# Substitutions in a minibinder against a FabA/FabZ dehydratase

The target was the beta-hydroxyacyl-(acyl-carrier-protein) dehydratase FabA/FabZ from Solidesulfovibrio.

Target sequence: MTASSSGIFPVAASLLIPHRPPMAIVESLEQADSGGALAQAQVEVGSPFVRSDGTVEPLILLEIIAQACAAYGGWLAGDAGRGKRAVFLVGVRCFEVLGKAVAGKTMEIAMTLDKAFGGFHLFRGVLRQDGHAVAQASLKAYHPEEPTTGA

Starting binder: MKNIKVNIEVDEDGNPIVTVPGYDDDDDDDDFLPLSREYDEEKETFTVNIGKNTVTLDLKKLR

Predicted complex (target, then binder):
Amino acid sequence: MTASSSGIFPVAASLLIPHRPPMAIVESLEQADSGGALAQAQVEVGSPFVRSDGTVEPLILLEIIAQACAAYGGWLAGDAGRGKRAVFLVGVRCFEVLGKAVAGKTMEIAMTLDKAFGGFHLFRGVLRQDGHAVAQASLKAYHPEEPTTGA
Amino acid sequence: MKNIKVNIEVDEDGNPIVTVPGYDDDDDDDDFLPLSREYDEEKETFTVNIGKNTVTLDLKKLR
């Protein structure tokens, strides 16, 4: 048994979510199971989302956590490498900025799946950089049980 | 009959409202506010709607 049987993880975010540059900020899903996941992201130094002091605009931190949760939701739905189904980020309970993130350095988003019911997933996500929590959010996502055209 | 549909509407304040008619979610997340986000490359803006509040970033001003 080898824990390094690659090809399961990491999963490129481009296989799970439709975002494109410059909004393609989450890079990969590093780990995932039915209870939680870990994603990696980076905002490039030259990105339009970077403030003059080199820090990431705080509202973009919410977007990053949202993209990570959408990727995890897509993975839970079994969409990696298959035809994708829509995942809608539809609600937020709590968004807090706890510190600053700098452009050009890796961010990690640790997520838990708190509840799933009727096509909804309730996620909690914490964005960290250099071991410090920078932002957190609780998000509600909807993944339709039947195919829809309104993704 | 199990026929689950999703309705997506925009309320008077411009917030997206997602409802699932016929689904009972009494132990639901009542304290979750509607969320939407939009990036406009031509205007260079990023907009977030949370509940009834709208925040629009003018990305040109970050530079």

Every structure and binding outcome here was computed, and none was measured.

## Tyr23Glu and Arg37His

Tyr23Glu with Arg37His gave a far worse predicted binder than the starting design, which remained the template. Binder Tyr23, in a loop, had made no lasting contact, whereas Arg37, on strand 3, had formed a salt bridge with target Glu63. Shorter, mostly uncharged histidine would struggle to replace that bridge, but the variant could not be placed reliably on the target, leaving the cause uncertain.

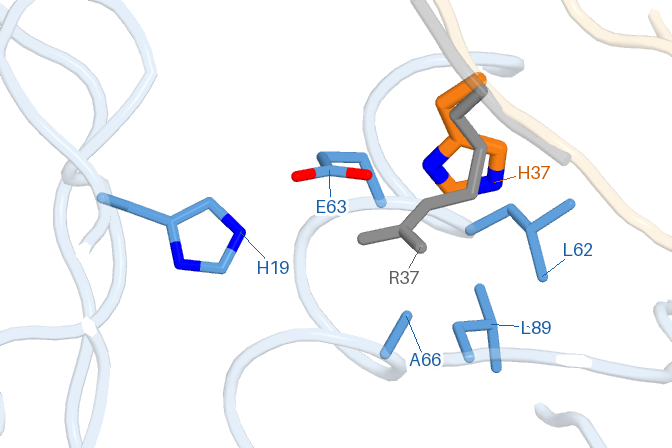
Arg37His near target His19, Glu63 and Leu89, with the old side chain gray, the new one orange and target residues blue. Here and below, any dashes link polar atoms that lie close in one sampled model; some don't hold up in repeat predictions, and the text doesn't count them.

## Asp28Gln and Leu59Trp

The binder with Asp28Gln and Leu59Trp was expected to bind far less avidly than the template. Of these two loop residues, only Leu59 had held a steady contact, against target Phe49. Tryptophan may have been too bulky there, though no dependable complex emerged to show it.

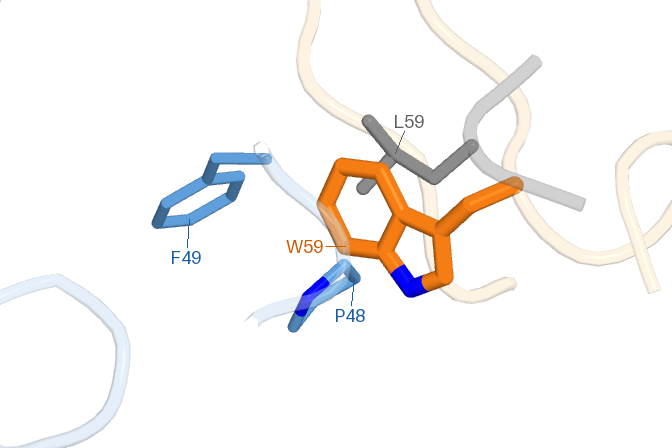
Leu59Trp beside target Pro48 and Phe49.

## Tyr23Glu and Leu62Arg

The Tyr23Glu, Leu62Arg variant roughly kept its predicted affinity and was not adopted. Glu23 only grazed target Cys94. In the binder's last loop, Leu62 had touched target Phe49, Arg51 and Glu57 and formed a backbone hydrogen bond with Ser52; arginine lay against Pro48 instead. New contacts elsewhere, including binder Ile17 with target Pro58, may have compensated. Tolerance of Glu23 here pointed to Arg37His as the likelier cause of the first loss.

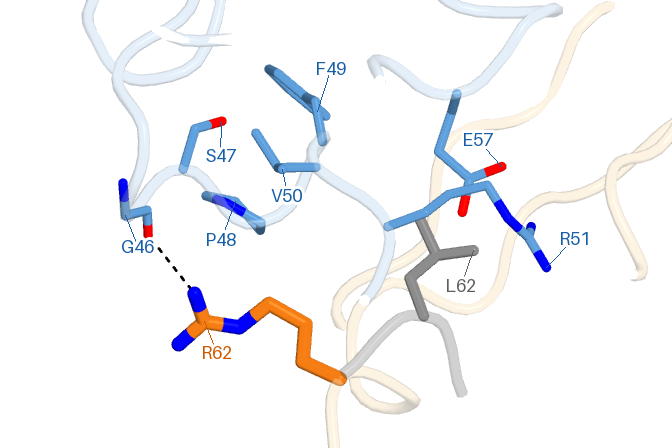
Leu62Arg near target Pro48, Phe49, Arg51 and Glu57.

## Phe32Gln and Leu59Met

Phe32Gln with Leu59Met made a much poorer predicted binder, with no trustworthy placement. The binder's loop residue Phe32 had covered target Gly91, Val92, Arg93, Leu122 and Ser138 through Lys140. Polar, flexible glutamine probably could not replace that broad ring, although methionine might also have disturbed the binder's contact with target Phe49.

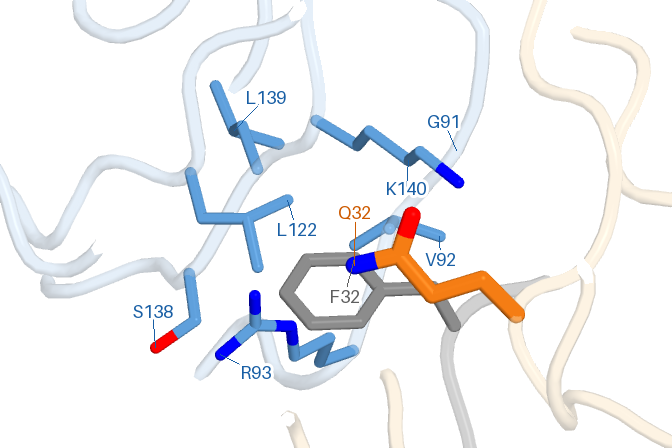
Phe32Gln among target Gly91, Val92, Arg93, Leu122 and Lys140.

## Arg37Gly and Leu62Ser

The binder with Arg37Gly and Leu62Ser was predicted to bind far less avidly, and its position was again unresolved. Glycine removed the charge that had paired with target Glu63 and may have loosened strand 3. Serine offered less surface than leucine to target Phe49. Both variants lacking Arg37 had fared badly, suggesting that it mattered, though neither isolated it.

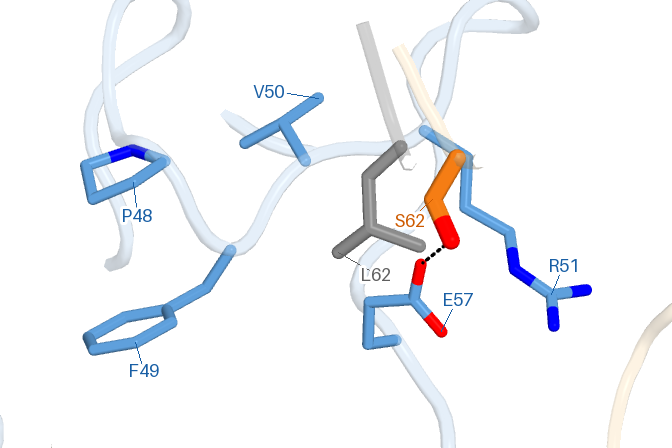
Leu62Ser near target Phe49, Arg51 and Glu57.

## Val6Leu and Leu57Asn

The Val6Leu, Leu57Asn variant lost predicted affinity. Binder position 6 made no steady contact before or after. On strand 5, Leu57 had rested against target Glu57 and Leu59, and asparagine exchanged that packing for a hydrogen bond to Glu57. The bond apparently did not repay the lost nonpolar contact.

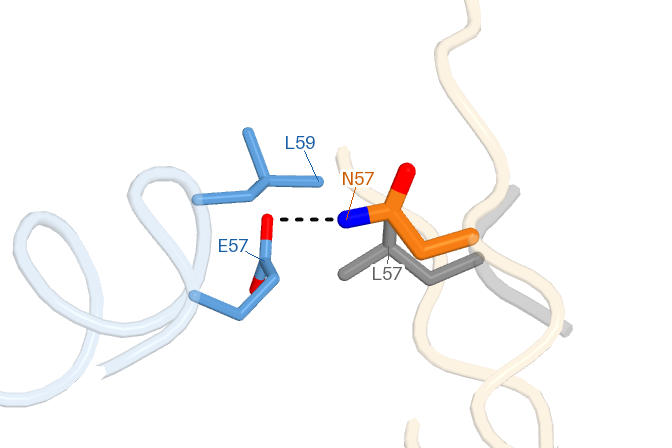
Leu57Asn beside target Glu57 and Leu59.

## Asn15Ser and Phe32Tyr

Asn15Ser with Phe32Tyr gave a far better predicted binder, which became the template. On strand 2, Asn15 had made no lasting contact, but the smaller serine hydrogen-bonded to target Arg51 and Glu57 and touched Pro58. Tyr32 preserved the aromatic ring and all of phenylalanine's contacts except target Ser138.

Binder Ile17 and Leu57 also gained packing against target Pro58 and Ile60, respectively, while binder Leu62 lost its backbone bond. Serine's new bonds offered a plausible explanation, but the two substitutions were never separated.

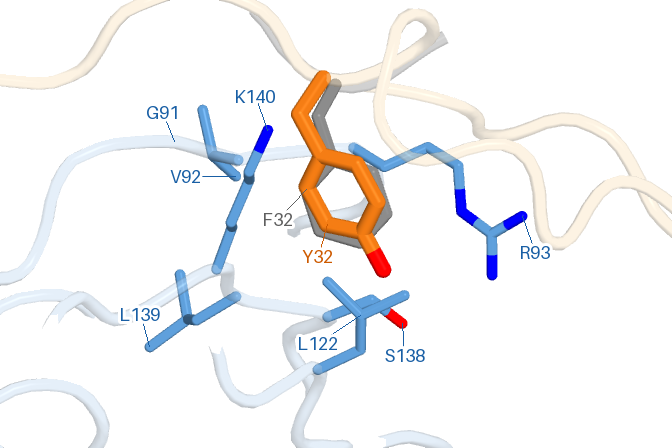
Phe32Tyr among target Gly91, Val92, Arg93, Leu122 and Lys140.

## Ile4Ala and Leu62Phe

The binder with Ile4Ala and Leu62Phe was expected to bind about as avidly as the new template, which stayed in place. Neither isoleucine nor alanine at loop position 4 engaged the target. Leu62 now only brushed the target loop around Arg51, and phenylalanine made no steady contact, so there was apparently little to lose.

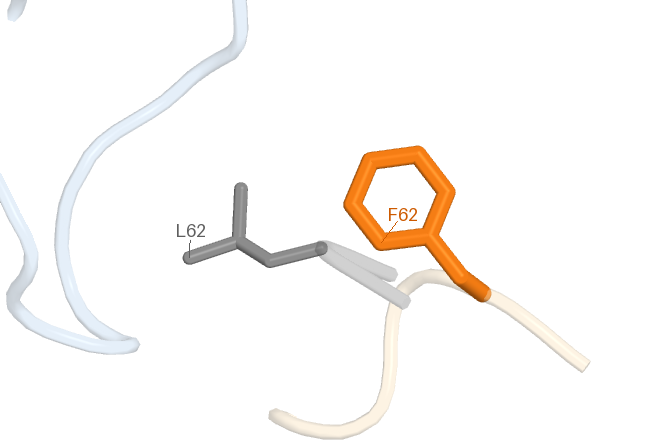
Leu62Phe, with the old binder laid onto the new pose and no target residue near enough to draw.

## Asp29Asn and Leu62Ile

The Asp29Asn, Leu62Ile variant held about the same predicted affinity and was set aside. Binder loop residue Asp29 had touched target Phe117 and made a backbone hydrogen bond to Lys140; asparagine did neither. Ile62 meanwhile settled against target Phe49 and Glu57. These changes may have cancelled, or both may have been minor.

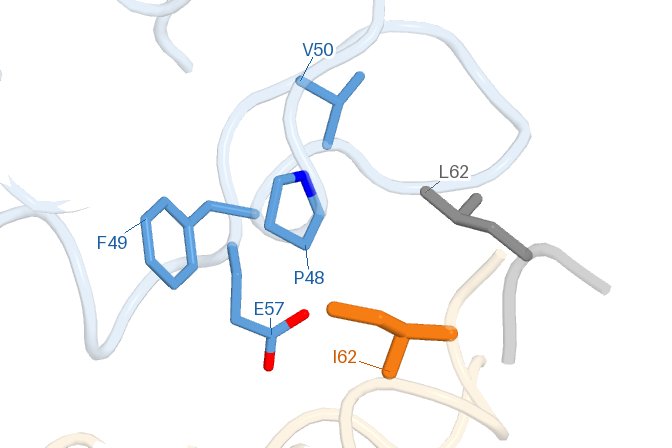
Leu62Ile near target Pro48, Phe49, Val50 and Glu57, with the old binder laid onto the new pose.

## Val18Trp and Phe46His

Val18Trp with Phe46His produced a far worse predicted binder. On strand 2, Val18 had packed against target Phe95, a contact the much larger tryptophan lost. On strand 4, Phe46 had met target Met23, Leu59, Ile60 and Glu63; smaller, more polar histidine no longer reached Leu59. Binder Ser15 also lost its bond to target Glu57. Either substitution could have weakened the hydrophobic fit.

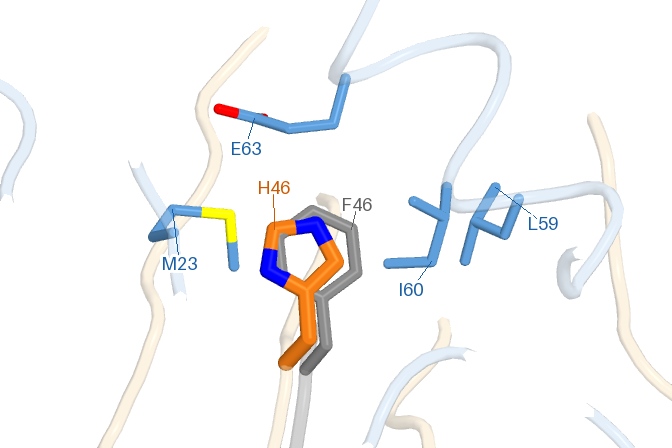
Phe46His among target Met23, Leu59, Ile60 and Glu63.

## Leu35Tyr and Tyr39Ile

The binder with Leu35Tyr and Tyr39Ile, both on strand 3, was predicted to bind less avidly than the template. Tyr35 retained leucine's backbone bond to target Val90 and its packing on Gly91 and Val92, adding target Leu62 and Leu89. Ile39 kept target Met23 but lost Pro22. Removing the ring at 39 or crowding position 35 may have outweighed the added contacts.

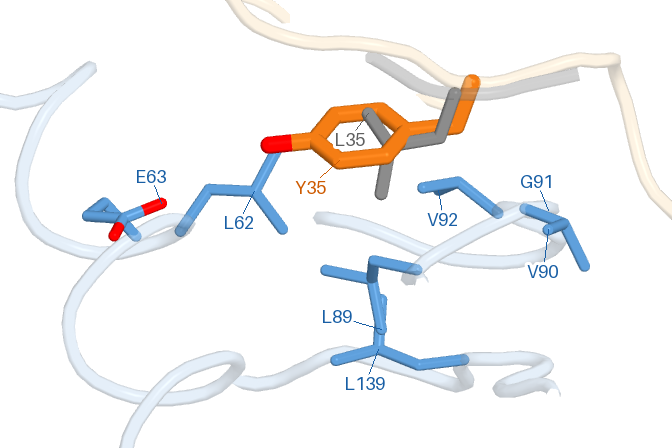
Leu35Tyr near target Leu62, Leu89, Val90, Gly91 and Val92.

## Leu59Phe and Lys61Arg

The Leu59Phe, Lys61Arg variant left predicted affinity about level, and the template stood. Binder Phe59 added target Pro48 to the existing Phe49 contact, while binder Ser15 slipped off target Pro58. Neither lysine nor arginine at loop position 61 made steady contact. Position 59 thus seemed able to accept a ring without clear benefit.

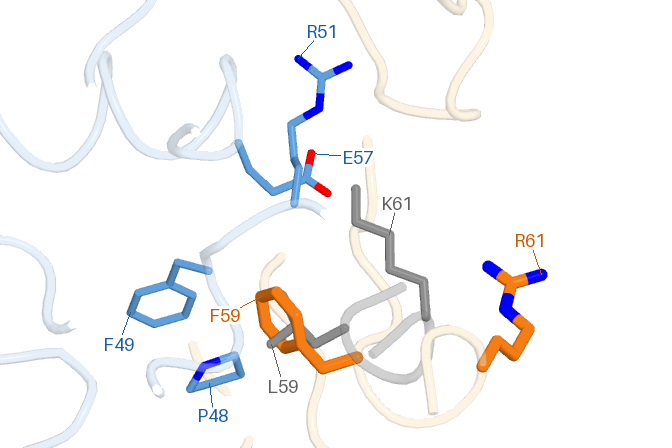
Leu59Phe and Lys61Arg near target Pro48, Phe49, Arg51 and Glu57.

## Gly22Ser and Leu57Phe

Gly22Ser with Leu57Phe gave a worse predicted binder. In its loop, Ser22 packed against target Cys94, which glycine had only skimmed. Binder Phe57 kept target Glu57 and Ile60 and added Leu59. However, binder Phe46 lost target Leu59, and binder Ile50 lost target Val92. The larger ring may have displaced its neighbors, or the loop may have needed glycine's flexibility.

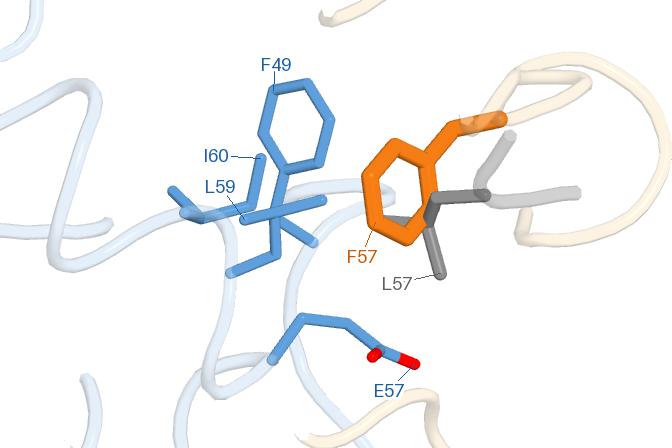
Leu57Phe near target Phe49, Glu57, Leu59 and Ile60.

## Ser15Trp and Lys61Trp

The binder with Ser15Trp and Lys61Trp was expected to bind much less avidly. Trp15 lay against target Arg51 and Glu57 without serine's hydrogen bonds, and binder Val18 lost target Phe95. Trp61, like lysine, had no stable partner. The likeliest reading was that this charged patch preferred a small polar side chain at binder position 15.

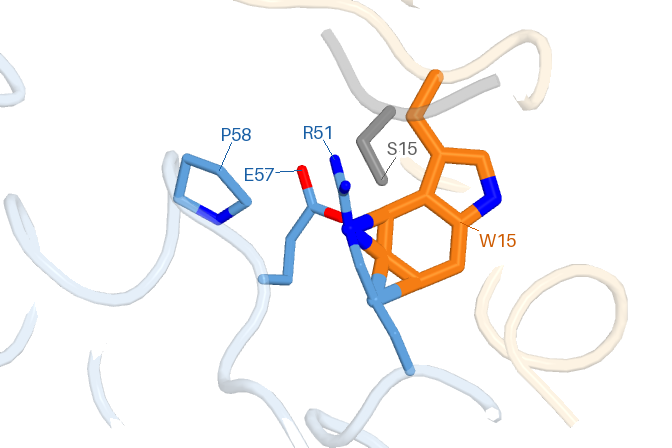
Ser15Trp beside target Arg51, Glu57 and Pro58.

## Ile4His and Lys61Arg

The Ile4His, Lys61Arg variant gained predicted affinity and became the template. Neither binder position had held a steady contact before. His4 now packed against target Arg93 and hydrogen-bonded to its backbone, which isoleucine's side chain could not do. Arg61 formed a salt bridge with target Glu57. Since Arg61 had made no such bridge alongside Leu59Phe, its contribution seemed to depend on context, and the gain could not be assigned to either substitution alone.

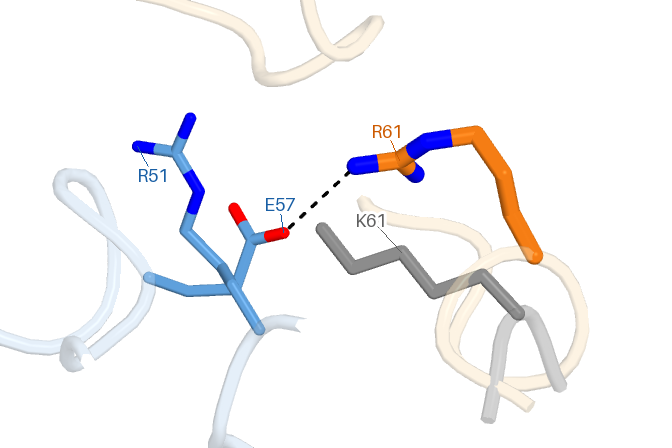
Lys61Arg near target Arg51 and Glu57.

## Thr19Phe and Val55Trp

Thr19Phe with Val55Trp yielded a far worse predicted binder. Thr19, on strand 2, and Val55, on strand 5, had only lightly touched target Phe95 and Leu59, respectively. Trp55 packed against that leucine, and Phe19 took over binder Val20's backbone bonding with Phe95. Binder Val18 lost its packing there, and Ser15 exchanged target Glu57 for Arg51. The added bulk apparently shifted strand 2 into a less favorable pairing.

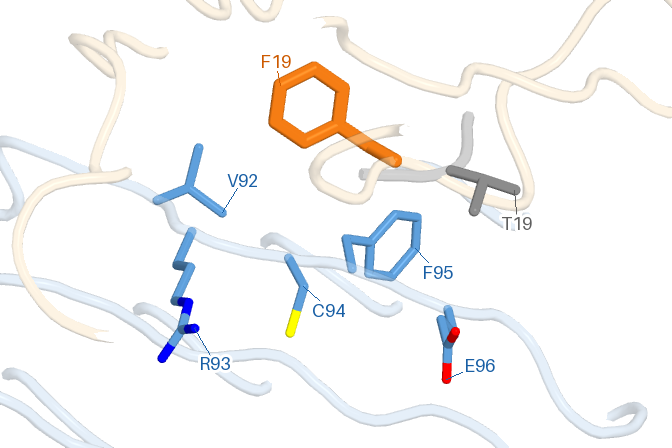
Thr19Phe beside target Arg93, Cys94, Phe95 and Glu96.

## The final design

The best design carried Ile4His, Asn15Ser, Phe32Tyr and Lys61Arg. It was predicted to bind far better than the start, with a confidently modelled interface.

Final binder: MKNHKVNIEVDEDGSPIVTVPGYDDDDDDDDYLPLSREYDEEKETFTVNIGKNTVTLDLKRLR

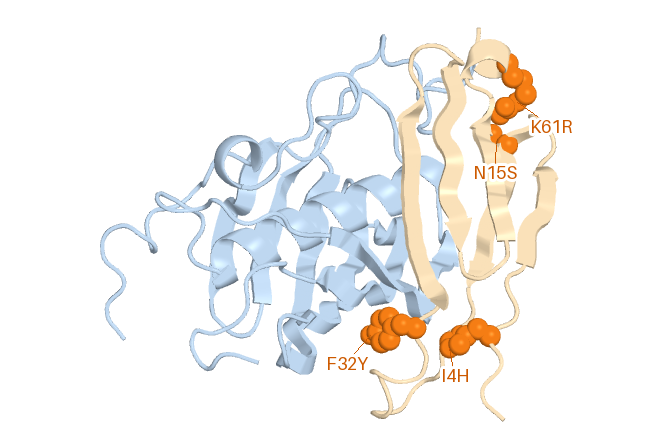
The final complex, with the target pale blue, the binder pale orange and side chains that differ from the start as orange spheres.

## What the target wanted

The predictions favored backbone pairing along the target's Val90 to Phe95 stretch, through binder Val20, Leu33 and Leu35, with a binder aromatic at 32 lying across target Gly91 to Arg93 and Leu122. They also favored hydrophobic packing, with binder Val18 on target Phe95 and binder Tyr39, Phe46 and Leu57 over target Met23, Leu59 and Ile60.

Around that core, the preferred binder had a small hydrogen-bonding residue at 15 and arginine at 61 facing target Glu57, arginine at 37 facing target Glu63, and histidine at 4 against target Arg93. Binder position 62 tolerated several side chains.

Because substitutions came in pairs, the warnings remained inferences. The predictions disfavored removing Arg37, placing polar residues at binder positions 32, 46 or 57, and adding large rings at 15, 18, 19, 35, 55 or 57. New contacts often brought no predicted gain when established ones were lost.